User: A leucine on a strand of my target, a DUF2815 domain-containing protein, marks a site bordered by helices and polar loops. I have a nanobody designed against it.

Target: MASNFASSKPVILKNIRLQWGDLFQAASGEINGKKTEPKFKAVGLFAPDSDAAAQAKAGLLEAATTLWGANAQNVLVNISANSKAVRNGNSKIDDSGAVRPEFKDMLFISCSNKQRPQIIAPKLLDGKYVTITEDGRGMVNGIDVTDRLGYVLKAPYRGCYVNLKVQFVAGKAFKASSGEMIPNQVYAKLEAVQFLRDGDPFGAGPTSAEGFGEEEVSQEAVDSASLF

Starting nanobody: QVQLVESGGGSVQPGGSLRLSCVVSGYTFSELNMGWFRQVPGKGLEWVSGIDPANGDTYYADSVKGRFTISQDNAKNTVYLQMNSLKPEDTAMYYCAANVFDLLTFRITTYWGKGTQVTVSS

Structure prediction before any mutation:
Amino acid sequence: MASNFASSKPVILKNIRLQWGDLFQAASGEINGKKTEPKFKAVGLFAPDSDAAAQAKAGLLEAATTLWGANAQNVLVNISANSKAVRNGNSKIDDSGAVRPEFKDMLFISCSNKQRPQIIAPKLLDGKYVTITEDGRGMVNGIDVTDRLGYVLKAPYRGCYVNLKVQFVAGKAFKASSGEMIPNQVYAKLEAVQFLRDGDPFGAGPTSAEGFGEEEVSQEAVDSASLF
Amino acid sequence: QVQLVESGGGSVQPGGSLRLSCVVSGYTFSELNMGWFRQVPGKGLEWVSGIDPANGDTYYADSVKGRFTISQDNAKNTVYLQMNSLKPEDTAMYYCAANVFDLLTFRITTYWGKGTQVTVSS
Repeated sequence: MASNFASSKPVILKNIRLQWGDLFQAASGEINGKKTEPKFKAVGLFAPDSDAAAQAKAGLLEAATTLWGANAQNVLVNISANSKAVRNGNSKIDDSGAVRPEFKDMLFISCSNKQRPQIIAPKLLDGKYVTITEDGRGMVNGIDVTDRLGYVLKAPYRGCYVNLKVQFVAGKAFKASSGEMIPNQVYAKLEAVQFLRDGDPFGAGPTSAEGFGEEEVSQEAVDSASLF
Repeated sequence: QVQLVESGGGSVQPGGSLRLSCVVSGYTFSELNMGWFRQVPGKGLEWVSGIDPANGDTYYADSVKGRFTISQDNAKNTVYLQMNSLKPEDTAMYYCAANVFDLLTFRITTYWGKGTQVTVSS
């Protein structure tokens, strides 16, 4: 039977840098001036040659092939930027024309869900997953176990590293009840986020040093910009 | 194979206008991830303008803001650069570039046109 949607198996995308997360409260976006339904969301960054990219490609192709069969290639080539989960980071240009540093030569995935994803700590406690609350508490079966972890637990934040569990979903174009034509899509359903480790912030200015006395030091810093 | 062809260059006097076009062939997108660059004699490559394919936002180097306008026509796979109030300093070889992500291979590739010359002199 022909369906209007097809899903991949769940896919684990490892070592993703979290660029944005609406993980504890659903948030609306805007498309063509209209508010969208509130959803839990994540935007993750990963290199094209990473294991995460290989897994994302496999999941995306599985969903597309299941839905469109032999025509999947044709459909995917013509999917618009706003209708695909995985996009080119080099499209994210600042006012000077430079690609924003965290996006440069990276891919990004946009994933969402109407239901809250599980937010998971990096380590098990007594063989069980520990869930993370918005205020950084660790929970097992409704019991706060934060003080038993032996390490500082943090809720995921912009710039940290996570594993993302997603399911790719292909959808056929259709005419909505409003009369609007909805195009062919391949999107990602966000199922879980596992905090891995800290990363450098990229959404905040230098205000964290505000009010701090500074000593002038005559030190030459060698940056790592030449690693490419 | 993706190819980019610029046109619309030429010679004008200071204060004049030119409109550059860049036609993309070899694949079709509903939106183009493209930009304009220039190489001024004796200098390296300089970014001029770009457009975000997702939302159509436009971006400009400070040296051209208010004088140049980028636009696109997805039906024709074409990006334009309208250049007004041209100055001698705008004399350069102008290139369009496309940074393309292939959803089938997950590869990012930058394609460049061969360039079109713009000369502004009295």

How do they meet?

Advisor: Every structure and binding outcome here is predicted by computation, and none is measured. That leucine is target L107, and binder F101, F106 and I108 gather around it from CDR3. Binder N99 hydrogen-bonds to target N88 and N90, while binder L103 and L104 lie against the helices.

User: What does E31D+F106L+I108H do to the nanobody?

Advisor: It is predicted to be very harmful. Originally, binder F106 rests among target A53, A56, K57, V86 and L107, binder I108 meets target P48, N88, D105 and L107, and E31 in CDR1 only grazes target A81. The variant has no reliable pose. Shrinking the aromatic side chain and making its neighbour polar may spoil a hydrophobic cluster, but no single mutation can be blamed.

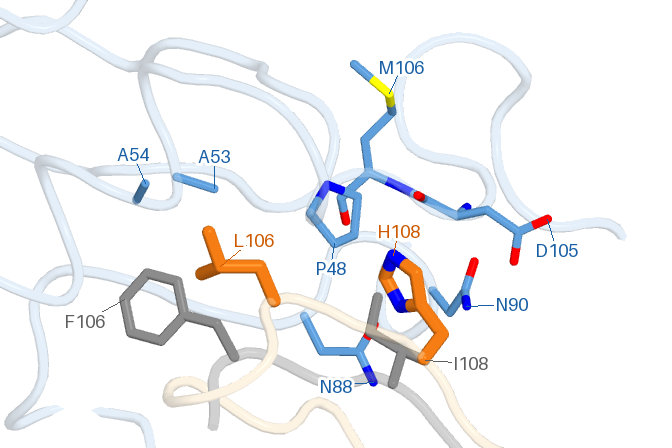
F106L and I108H are laid onto the earlier pose near target P48, A53 and N88, with old side chains gray, new ones orange and target residues blue. Each close-up shows one of several predicted models, with close polar atoms joined by dashes; some don't hold up in repeat predictions, and the text doesn't count them.

User: And V100S+T105N+F106I?

Advisor: This ranks far lower than the start. Binder V100 and T105, both in CDR3, only brush target N88 and K57 respectively, so the well-packed F106 is the likelier loss. Branched isoleucine may be a poor substitute for a flat ring, though there is no dependable pose to check.

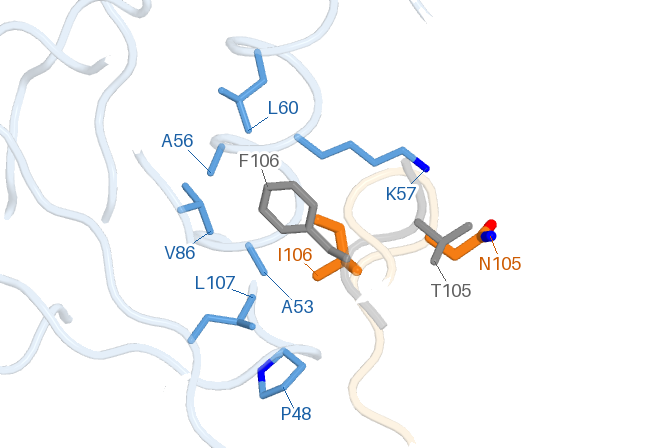
F106I and T105N are shown with target A53, K57, V86 and L107.

User: How about S30D+Y59I?

Advisor: The pair is predicted to be harmless, with no gain, so the start remains the working design. In CDR1, S30 lies against target S80, whereas aspartate only skims target S80 and A81. In CDR2, isoleucine keeps the tyrosine's contact with target I93 but loses D94 and D95, suggesting those contacts are dispensable.

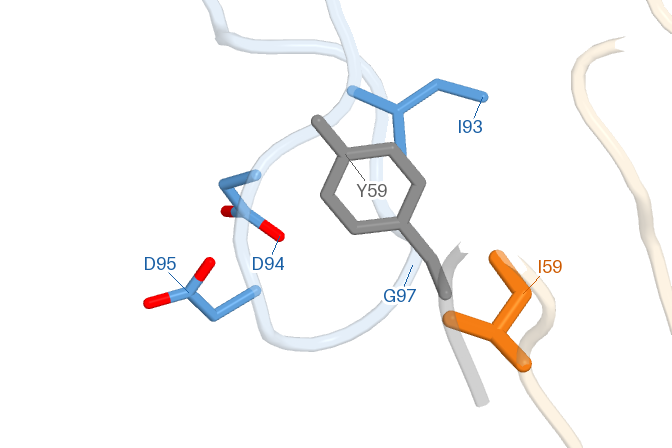
Y59I is shown beside target I93, D94, D95 and G97.

User: What happens with N33L+A54G+F101L?

Advisor: It ranks about level and is not kept. Leucine at 33 in CDR1 adds target N90 to the existing S91 contact. Glycine at 54 in CDR2 makes a backbone hydrogen bond to target N82, and binder D52 gains a salt bridge with target R87. However, leucine at 101 gives up target V86, and binder L104 and I108 lose some packing. Gains and losses may cancel.

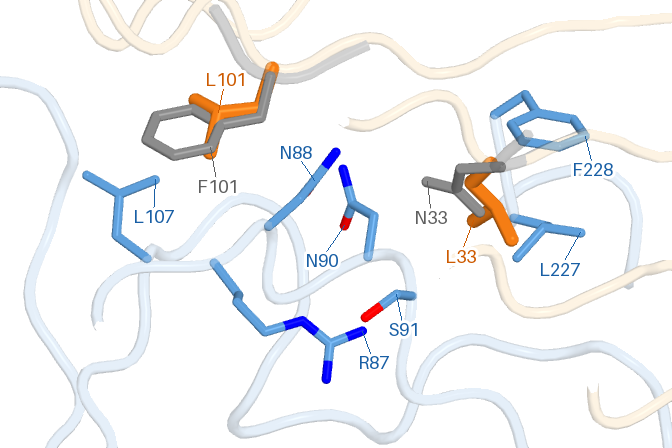
F101L and N33L appear with target R87, N88, N90, S91 and L107.

User: What about T105K?

Advisor: Affinity is expected to stay much the same, and the working design stands. Like threonine, lysine hardly touches target K57. The backbone of binder L104 gains a hydrogen bond to that residue, without evident benefit.

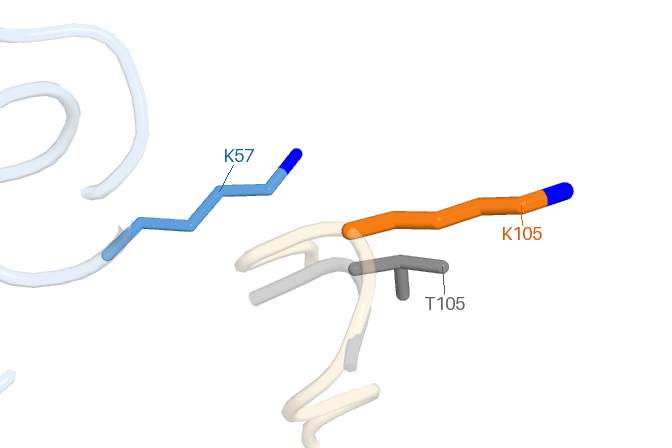
T105K is shown next to target K57.

User: And Y59F?

Advisor: The calculation is indifferent, so tyrosine stays. Without its hydroxyl, the ring keeps target I93 and trades D94 and D95 for G97, while binder E31 gains a hydrogen bond to the backbone of target N88. The hydroxyl appears unnecessary.

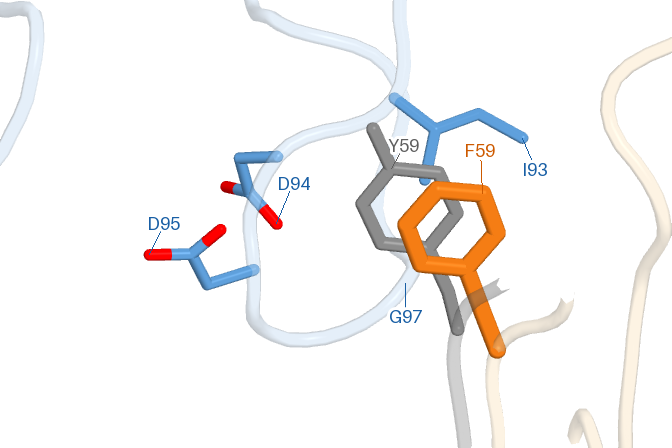
Y59F appears with target I93, D94, D95 and G97.

User: How does N33L+A54S+T105K fare?

Advisor: It is expected to enhance affinity and becomes the working design. Binder L33 reaches target N90 as well as S91. Binder S54 grazes only target A81, where alanine also brushes N82 and R87. Binder K105 stays marginal, and the backbone bond from binder L104 to target K57 reappears. Extra leucine packing may help, but N33L and T105K each occur in a neutral variant, so the credit belongs to the combination.

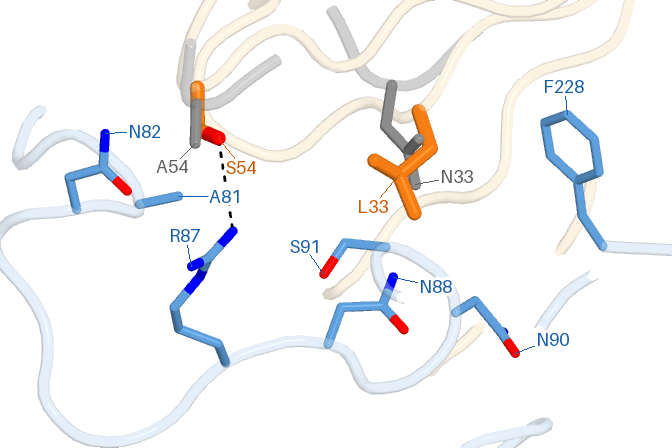
N33L and A54S are shown near target A81, N82, N90 and S91, with the old binder laid onto the new pose.

User: What does P53W+F106Y do on top of that?

Advisor: The calculation favors it, and both mutations carry forward. Neither proline nor tryptophan at CDR2 position 53 has a steady target contact here. Tyrosine at 106 keeps the ring against target A53, K57, V86 and L107, losing A56. Binder E31 settles onto target A81, while binder L103 leaves target L76. A hydroxyl could suit this patch's partly polar rim, but the contacts do not clearly explain the gain.

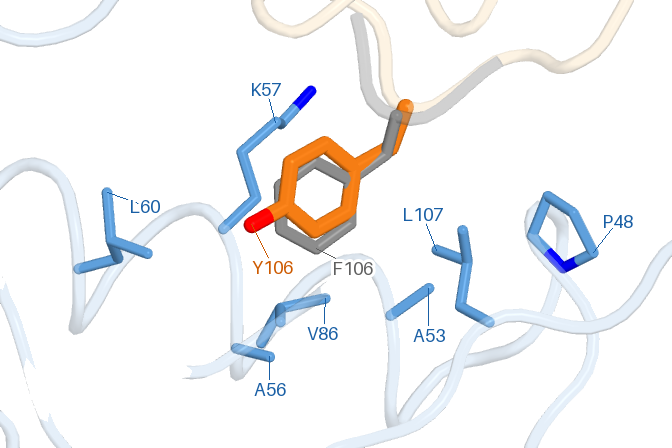
F106Y is shown among target A53, A56, K57, V86 and L107.

User: And Y59E?

Advisor: It is predicted to be harmless but no better, and is left out. Glutamate keeps target I93, loses G97 and comes near the like charge of target D95. The pose shifts, and binder I108 loses target N88. Every residue tried at 59 touches target I93, which may explain the tolerance.

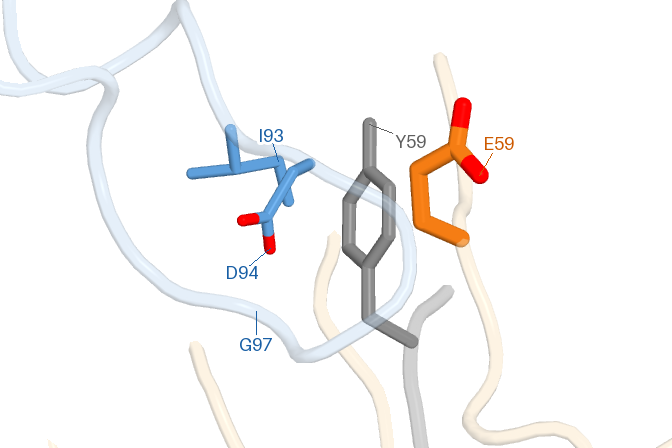
Y59E appears beside target I93, D94 and G97.

User: What about G35N?

Advisor: This mutation is predicted to be helpful and joins the working design. Glycine at this CDR1 position just brushes target F228, and asparagine has no lasting target contact. The pose shifts, and binder I108 loses target L107. These contacts do not explain the improvement, which may be indirect.

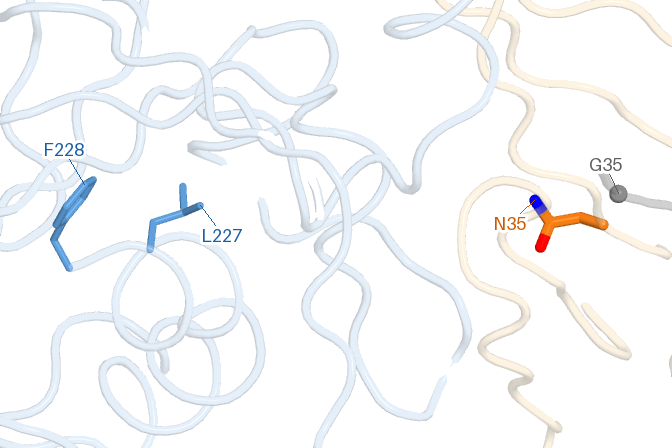
G35N is shown with target L227 and F228.

User: How does L33R+F101D compare?

Advisor: It is strongly disfavored by the calculation. In the working design, binder L33 lies against target N90 and S91, and binder F101 covers target N88 and L107. The variant cannot be placed reliably. Burying aspartate against leucine would probably be costly, and arginine may crowd the target loop, but their effects are not separated.

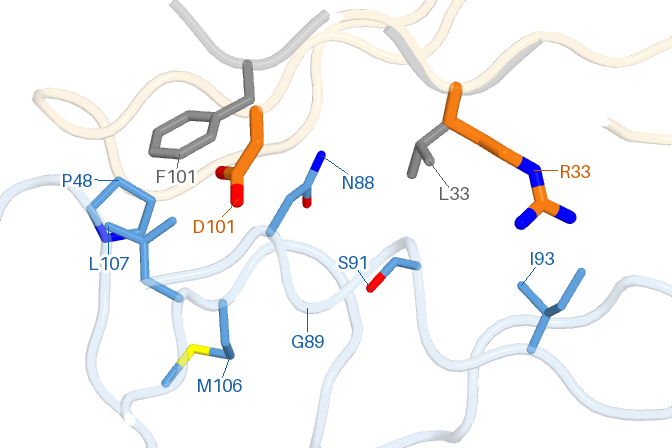
F101D and L33R are laid onto the earlier pose near target N88, S91 and L107.

User: What if Y106F restores the phenylalanine?

Advisor: That is expected to reduce affinity, so tyrosine stays. Phenylalanine regains target A56, binder F101 adds target V86 and R87, and binder E31 forms a salt bridge with target R87. Meanwhile, binder F29, E31 and L103 lose their packing on target Q73, A81 and V77, respectively. This variant isolates the hydroxyl as useful in this background, perhaps through how the loops sit against the helices.

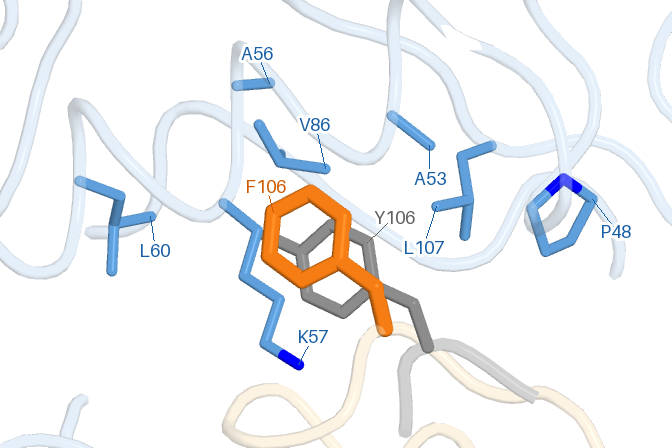
Y106F appears among target A53, A56, K57, V86 and L107.

User: And F29I+L103K+L104Y?

Advisor: That variant ranks far lower and has no trustworthy pose. In the working design, F29 in CDR1 covers target Q73 and V77. Binder L103 also meets target V77, while binder L104 touches target Q73 and bonds through its backbone to target K57. Removing a ring, adding a charge and enlarging a leucine probably disrupt this shared packing, though any one might dominate.

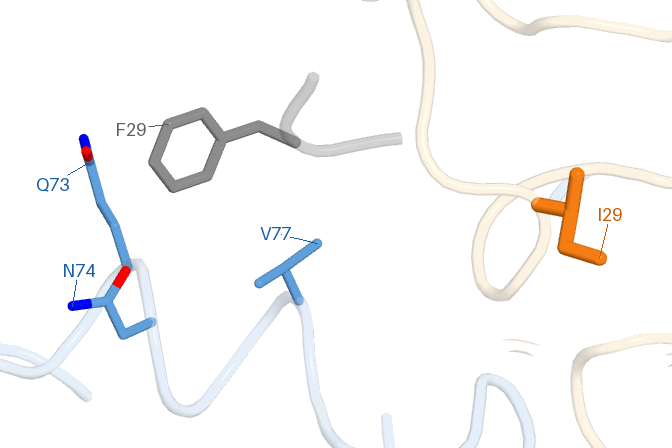
F29I is laid onto the earlier pose beside target Q73, N74 and V77.

User: What does Y106K do?

Advisor: Affinity is expected to fall sharply, so the working design is unchanged. Tyrosine sits against target A53, K57, V86 and L107, whereas lysine yields no credible pose. A flexible, positive side chain probably suits neither the nonpolar surface nor the nearby target K57.

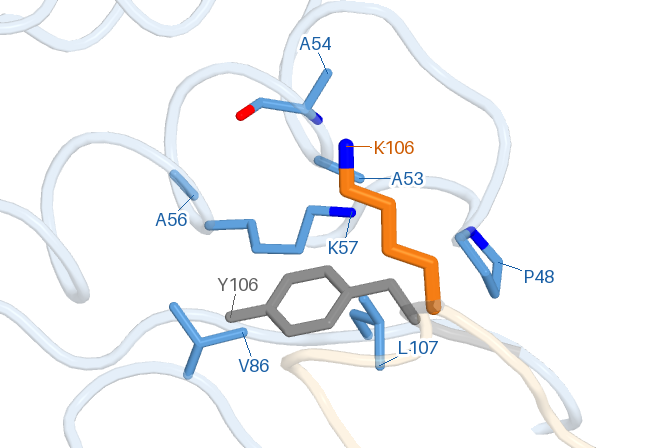
Y106K is laid onto the earlier pose among target A53, K57, V86 and L107.

User: Which design comes out best, and what does this target want?

Advisor: The best carries N33L+G35N+P53W+A54S+T105K+F106Y. It ranks far higher than the start, with a confidently predicted interface.

Final nanobody: QVQLVESGGGSVQPGGSLRLSCVVSGYTFSELLMNWFRQVPGKGLEWVSGIDWSNGDTYYADSVKGRFTISQDNAKNTVYLQMNSLKPEDTAMYYCAANVFDLLKYRITTYWGKGTQVTVSS

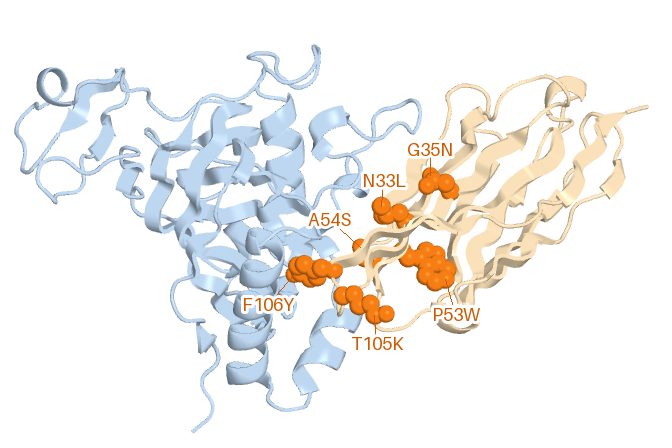
The whole final complex shows the target in pale blue and the binder in pale orange, with side chains that differ from the start as orange spheres.

The predictions favor an aromatic ring at binder position 106, preferably tyrosine, against target A53, K57, V86 and L107. They also favor keeping hydrophobic side chains nearby: binder F101 on target L107, binder I108 on target P48, and binder F29, L103 and L104 over target Q73 and V77. The evidence for these comes from combined mutations, and leucine at 101 is tolerated in one variant.

Polar partners complete the modelled interface. Binder N99 bonds to target N88 and N90, binder S54 to the backbone of target A81, and binder N55 to target N82, while binder E31 pairs with target K84. Along the adjoining target stretch from N90 to G97, binder L33 and framework W47 supply packing, and position 59 accepts varied chemistry. Binder N35 is favored despite having no steady contact.

The calculation disfavors every variant lacking a ring at 106, as well as the combinations that put charge at binder positions 33, 101 or 103.